Designing a minibinder against a DUF503 protein

The target is a DUF503 domain-containing protein from Candidatus Coatesbacteria, and the sequence used here may be just one domain of it. Its site spans a helix, neighboring strands and the loops beside them. The binder is a helical protein of 81 residues.

Target sequence: MLYVGVLEAELFIPEARSKKERRRVVNSLKERARSRYKIAAAEVGDADRLQAATLAFATAAGSCTTVEETLDTIERLVYSGEAEVTWIRRAVRSAEELWD

Starting binder: SYIGPVLEVLSYLKEKYSKNARAVRNIDKLKTIYGQGRLKEGKLAVEGLAESKDPDIREAMQFLLEPVNIWEAADKAANNQ

Structure prediction before any mutation:
Amino acid sequence: MLYVGVLEAELFIPEARSKKERRRVVNSLKERARSRYKIAAAEVGDADRLQAATLAFATAAGSCTTVEETLDTIERLVYSGEAEVTWIRRAVRSAEELWD
Amino acid sequence: SYIGPVLEVLSYLKEKYSKNARAVRNIDKLKTIYGQGRLKEGKLAVEGLAESKDPDIREAMQFLLEPVNIWEAADKAANNQ
Repeated sequence: MLYVGVLEAELFIPEARSKKERRRVVNSLKERARSRYKIAAAEVGDADRLQAATLAFATAAGSCTTVEETLDTIERLVYSGEAEVTWIRRAVRSAEELWD
Repeated sequence: SYIGPVLEVLSYLKEKYSKNARAVRNIDKLKTIYGQGRLKEGKLAVEGLAESKDPDIREAMQFLLEPVNIWEAADKAANNQ
């Protein structure tokens, strides 16, 4: 059965002194996440915030356990980075929940 | 649950690393997470922070991670989770 997982992370980037440095920190996280598994990563929300960013991640797999393990890996990755985590939220849904 | 022991270790670590503001902010965030009973999120945060490039944060979280793993395993065995 298809399962979809999403994770949203709000980040604080205390060392970002320019839009270029902010972009480097954000892009580094996105690329590290993308290299892990079959995962989509994107910045969402207002990118004009110099020291803050919201990142979104999505993954899909044939088991809930696989999806949850991927989200756990992403969460650990986000905490290991240069940015500080303000909050994280995540959800896993089955195809039946998505399609009704 | 093992929340109490974790909070005691976090208070010790906050004192030990009190001159590193980034470490203090991360420790205070963990105290909030664990204090609210968010054990899975707390565990993932400690694991991630144990790989931090900040040597104080990395050292503090590696110190905390071992007892957290032991307490989590004991708690799950006691509650059949």

On the target, the helix supplies E68, D72, E75, R76, Y79 and S80, the strands F12, E84 to I88 and R90, and the loops P14 and G81 to A83. All structures and outcomes here come from computer prediction, with no assay behind them. Each step mutates the working design, the best one so far. At the outset, the binder cannot be placed reliably on the target.

Step 1 is R22E, and predicted affinity declines. The mutation turns a positive side chain on the binder's second helix into a negative one. Neither version docks convincingly, so no particular contact can be blamed.

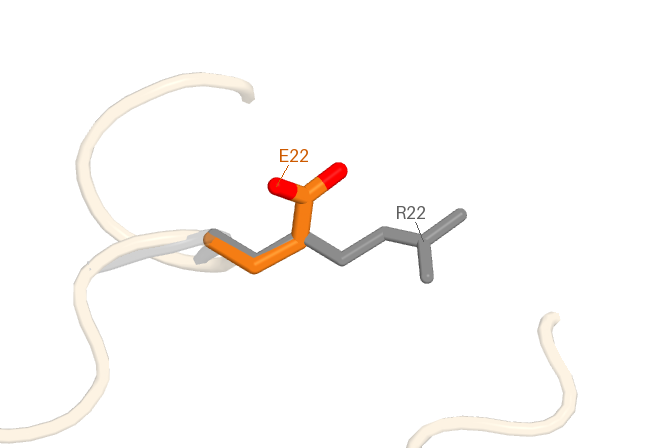
R22E with the old binder laid onto the new pose, old side chain gray and new orange; target residues, blue in these close-ups, are too distant to draw here. These views use one predicted model apiece and draw its polar contacts as dashes; a bond that most other predictions lack is treated as absent in the text.

Step 2 is A45P, and the modelled grip is looser than before. Proline lacks a backbone amide hydrogen and may disturb the binder's third helix, but the placement is uncertain with either residue. A45 stays.

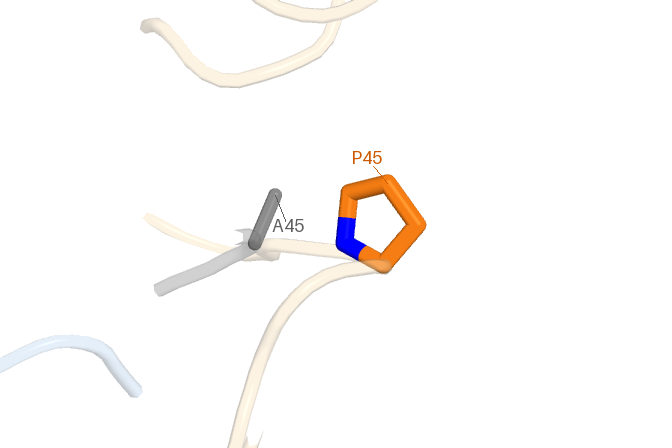
A45P with the old binder laid onto the new pose and no target residue in range.

Step 3 combines R22Y and R25Q, and predicted binding is lower. The binder's second helix trades positive charges for an aromatic ring and a neutral amide. There is still no dependable complex to explain the result, and both arginines stay.

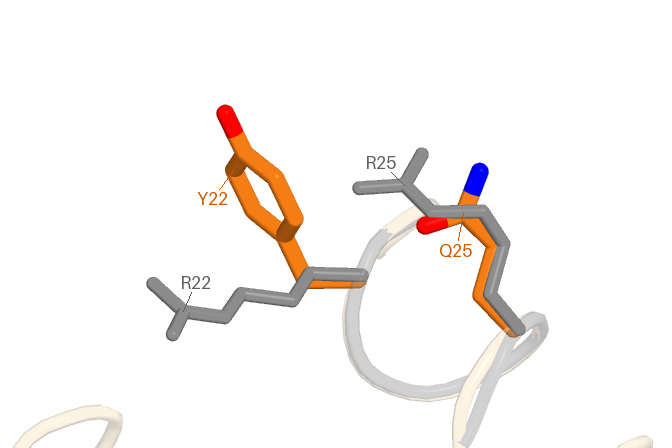
R22Y and R25Q with the old binder laid onto the new pose and no target residue near enough to show.

Step 4 pairs E41K with G48E, and the variant is predicted to bind more loosely. On the binder's third helix, one charge is reversed and another added. Docking remains unresolved, and the starting sequence is still the working design.

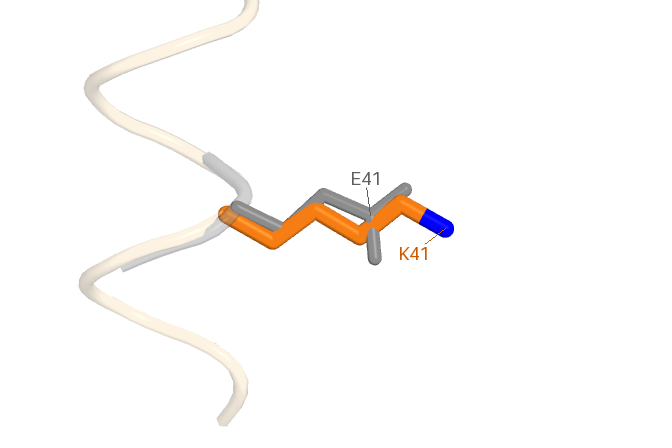
E41K with the old binder laid onto the new pose and no target residue close by.

Step 5 brings K29R and K31M, and predicted affinity improves. The binder now settles into a credible position. From its second helix, R29 hydrogen-bonds to the backbone of target V85 and T86 and rests against T86, while M31 makes no consistent contact. Arginine's flat guanidinium group offers more hydrogen-bond donors than lysine's amine, which could suit exposed strand backbone. That makes R29 the likelier contributor, although the mutations arrive together. Both are carried forward.

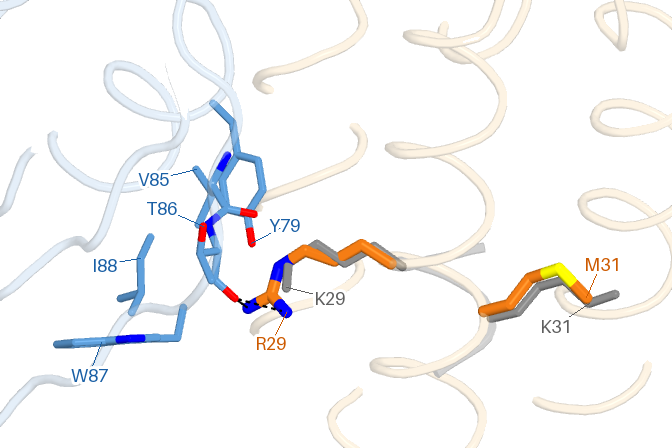
K29R and K31M, with target Y79 and V85 to I88.

Step 6 is E51V, and the modelled grip loosens. E51, on the binder's third helix, only grazes target S80, yet with valine the placement becomes uncertain. So light a contact explains little, though valine's weaker preference for helices may play a part. E51 stays.

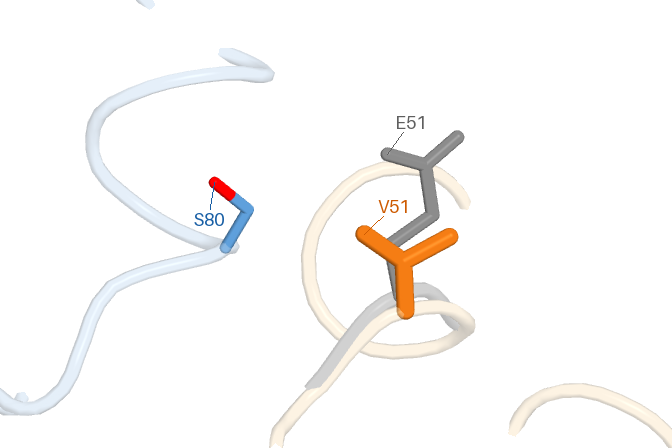
E51V beside target S80.

Step 7 combines R22Y and L44R, and predicted binding is much lower. In the working design, binder R22 forms salt bridges with target E15 and E84, while binder L44 lies against D72, E75 and R76 of the target helix. Tyrosine cannot supply the charge, and arginine puts a charge where leucine probably covers the nonpolar stems of those side chains. Either change could account for the loss of reliable docking, and neither is kept.

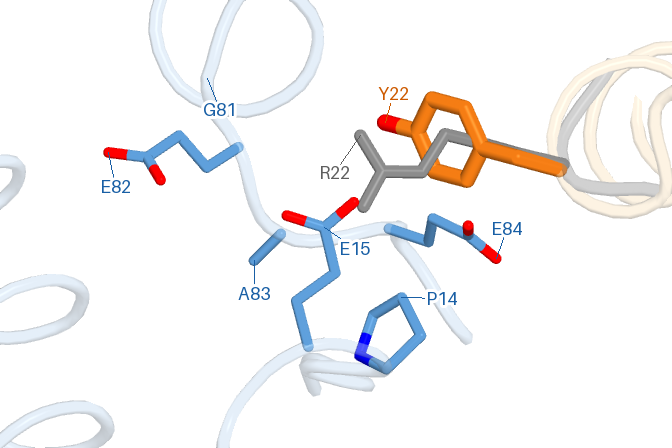
R22Y with the variant laid onto the earlier pose, near target P14, E15 and G81 to E84.

Step 8 pairs E47S with G48V, and the variant is expected to bind far more loosely. On the binder's third helix, E47 lies along target R76 and forms a salt bridge with it, and G48 just brushes R76, Y79 and S80. Serine is too short and uncharged to replace that bridge, and valine may crowd the spot where the helices approach. The variant has no trustworthy placement, and both mutations are dropped.

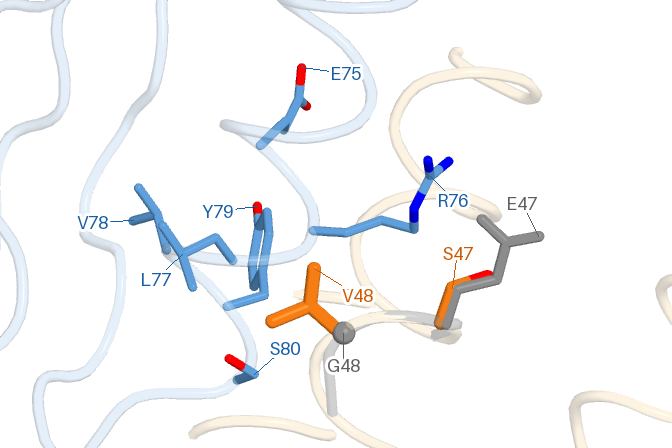
E47S and G48V with the variant laid onto the earlier pose, beside target E75 to S80.

Step 9 brings E41D and G48D, and predicted affinity falls sharply. Binder E41 sits near target E75, another negative charge, and aspartate retains that mismatch. At position 48, aspartate adds bulk and charge where glycine has no side chain. Docking becomes unreliable, and the working design stands. Crowding at 48 would fit both this step and the previous one, but neither isolates it.

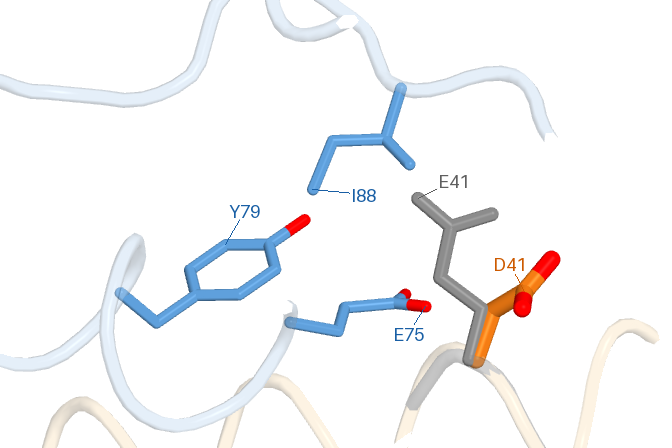
E41D with the variant laid onto the earlier pose, near target E75, Y79 and I88.

Step 10 is A45S, and the modelled grip is much looser. The methyl group of binder A45 rests against target Y79. Serine adds only a hydroxyl, yet the complex is no longer well defined. The inference is that this spot suits a small nonpolar group, with alanine's strong helix preference perhaps helping too. A45 stays.

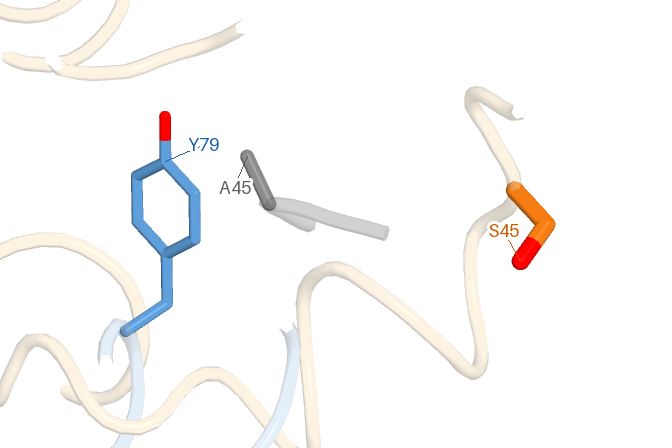
A45S with the variant laid onto the earlier pose, beside target Y79.

Step 11 combines R29K and E66Q, and predicted binding is lower. Returning to lysine gives up the arginine that hydrogen-bonds to the backbone of target V85 and T86, and the placement turns uncertain. E66, on the binder's fourth helix, has no persistent target contact. Since M31 is still present, this supports a role for R29 beyond its charge, though E66Q clouds the comparison. Neither mutation is kept.

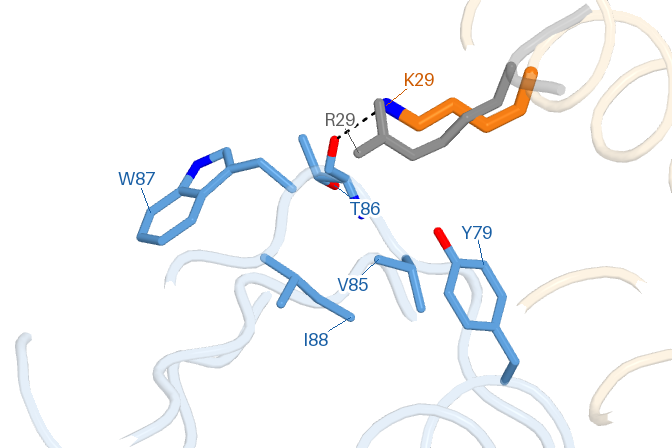
R29K, with target Y79 and V85 to I88.

Step 12 pairs E41D with A45M, and the variant is predicted to bind more loosely. Binder position 41, which neighbors target E75, remains negative, while a long methionine replaces the alanine against target Y79. No dependable complex emerges. Methionine may be too large here, but the effects cannot be separated, and both mutations are discarded.

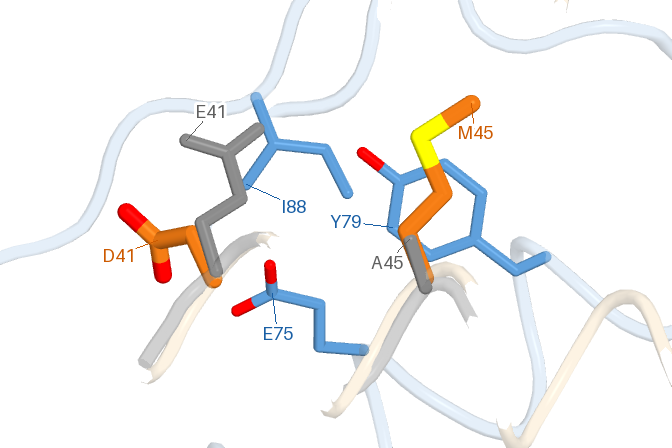
E41D and A45M, with target E75, Y79 and I88.

Step 13 brings Y12E and V46I, and predicted affinity improves greatly. Binder positions 12 and 46, on the first and third helices, have no lasting target contact before or after. Elsewhere, binder R22 loses its salt bridge to target E15, and binder R29 no longer rests against target T86. The contacts do not explain the gain. An effect on the binder's own fold is possible, but neither mutation can take the credit alone. Both join the working design.

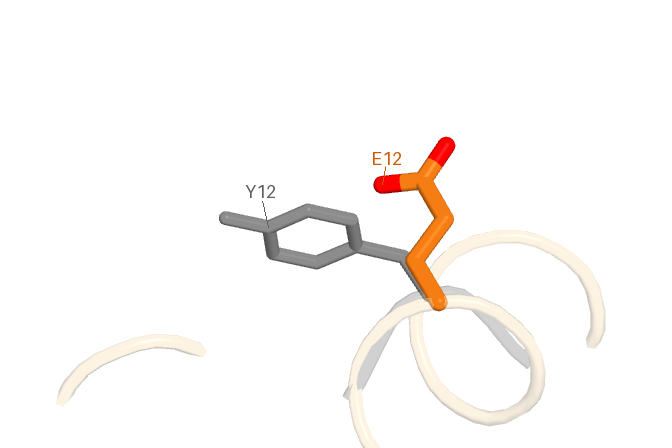
Y12E, with no target residue close enough to draw.

Step 14 combines R22K and A45I, and the modelled grip is far looser. Binder R22 hydrogen-bonds to the backbone of target G81 and E82, lies against E82 and E84, and forms a salt bridge with E84. Lysine keeps the E82 hydrogen bond and touches E84, but loses the rest. Isoleucine at 45 still meets target Y79, while binder L49 loses Y79 and binder R25 loses target F12. The extra bulk may shift the binder, or lysine may anchor it less well. Both mutations are dropped.

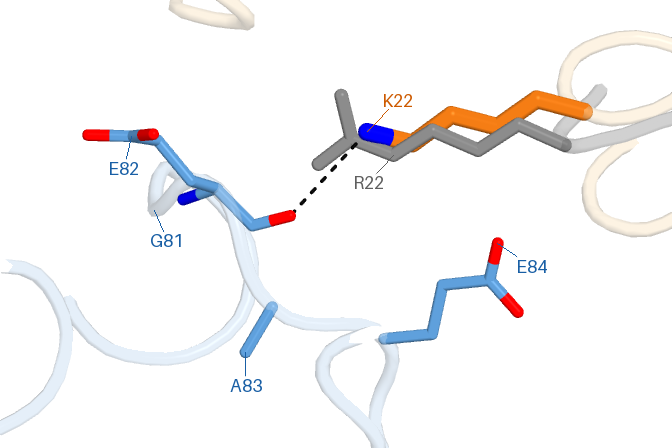
R22K beside target G81 to E84.

Step 15 is A45T, and predicted binding is much lower. Threonine puts a branched, polar side chain where the binder's alanine meets target Y79, and the binder can no longer be placed with confidence. Like serine, it is tested alone, strengthening the inference that this position needs a small, nonpolar, helix-friendly residue. A45 remains.

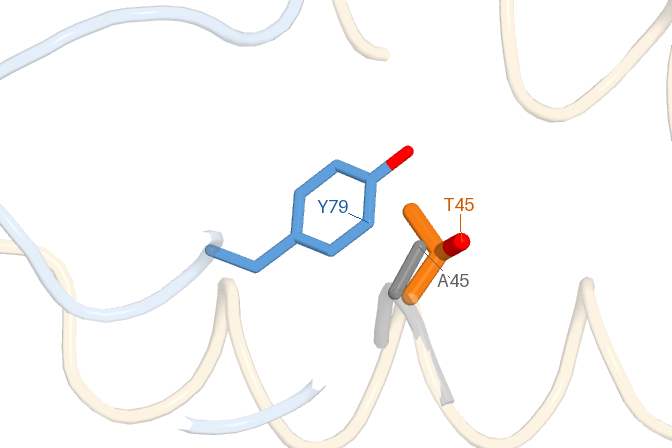
A45T beside target Y79.

Step 16 pairs R22W with R25L, and the variant is expected to bind far more loosely. Both binder arginines form salt bridges with target E84; R22 also bonds to the loop backbone, and R25 lies against target F12. Tryptophan and leucine offer nonpolar surface but cannot pair with a carboxylate, which plausibly explains why docking becomes uncertain. The arginines stay.

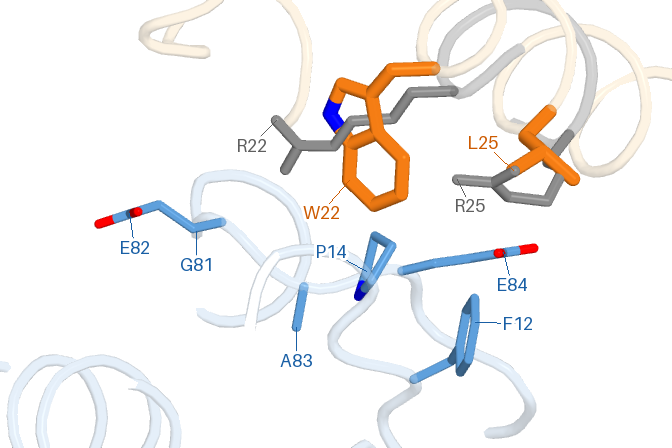
R22W and R25L, with target F12, P14 and G81 to E84.

Step 17 is E41P, and predicted affinity improves. The binder's glutamate near target E75 gives way to an uncharged proline that only skims it, and binder R29 trades contact with target V85 for W87. Relief of repulsion is a reasonable inference: the aspartate variants retain the charge, and the lysine variant came with G48E before any reliable docking. Proline may also reshape the local backbone. The mutation is kept.

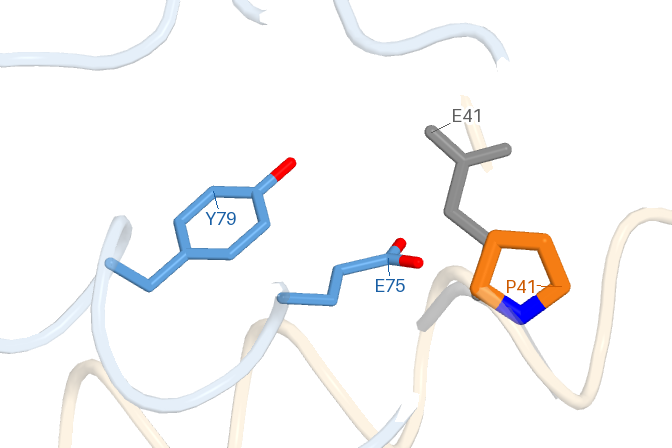
E41P, with target E75 and Y79.

The best design overall carries Y12E, K29R, K31M, E41P and V46I. It is predicted to bind far better than the start, with a confidently modelled interface.

Final binder: SYIGPVLEVLSELKEKYSKNARAVRNIDRLMTIYGQGRLKPGKLAIEGLAESKDPDIREAMQFLLEPVNIWEAADKAANNQ

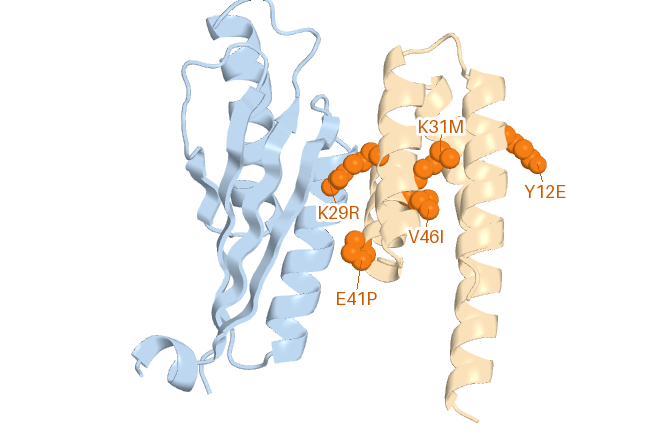
The whole final complex, target pale blue and binder pale orange, with side chains that differ from the start as orange spheres.

The predictions favor a binder that meets this target with two helices. The second helix presents arginines to the target's strands and loop: R22 to E84 and the E82 backbone, R25 to E84 and F12, and R29 to the T86 backbone and W87. Every variant replacing them fares worse, even with lysine, though most carry another mutation too.

The third helix meets the target helix with nonpolar side chains flanked by complementary charges. Binder L44 lies across target D72, E75 and R76, while binder A45 and L49 rest against Y79. Binder E47 pairs with target R76, and binder K40 with D72, although K40 also sits near the positive R90. The predictions favor alanine at 45, uncharged proline at 41, glutamate at 51 and, less certainly, glycine at 48. They argue against polar or bulky residues at 45, negative charge facing target E75, and removing the arginines around target E84. Positions away from the interface deserve attention as well, since Y12E and V46I together give a large predicted gain without consistently touching the target.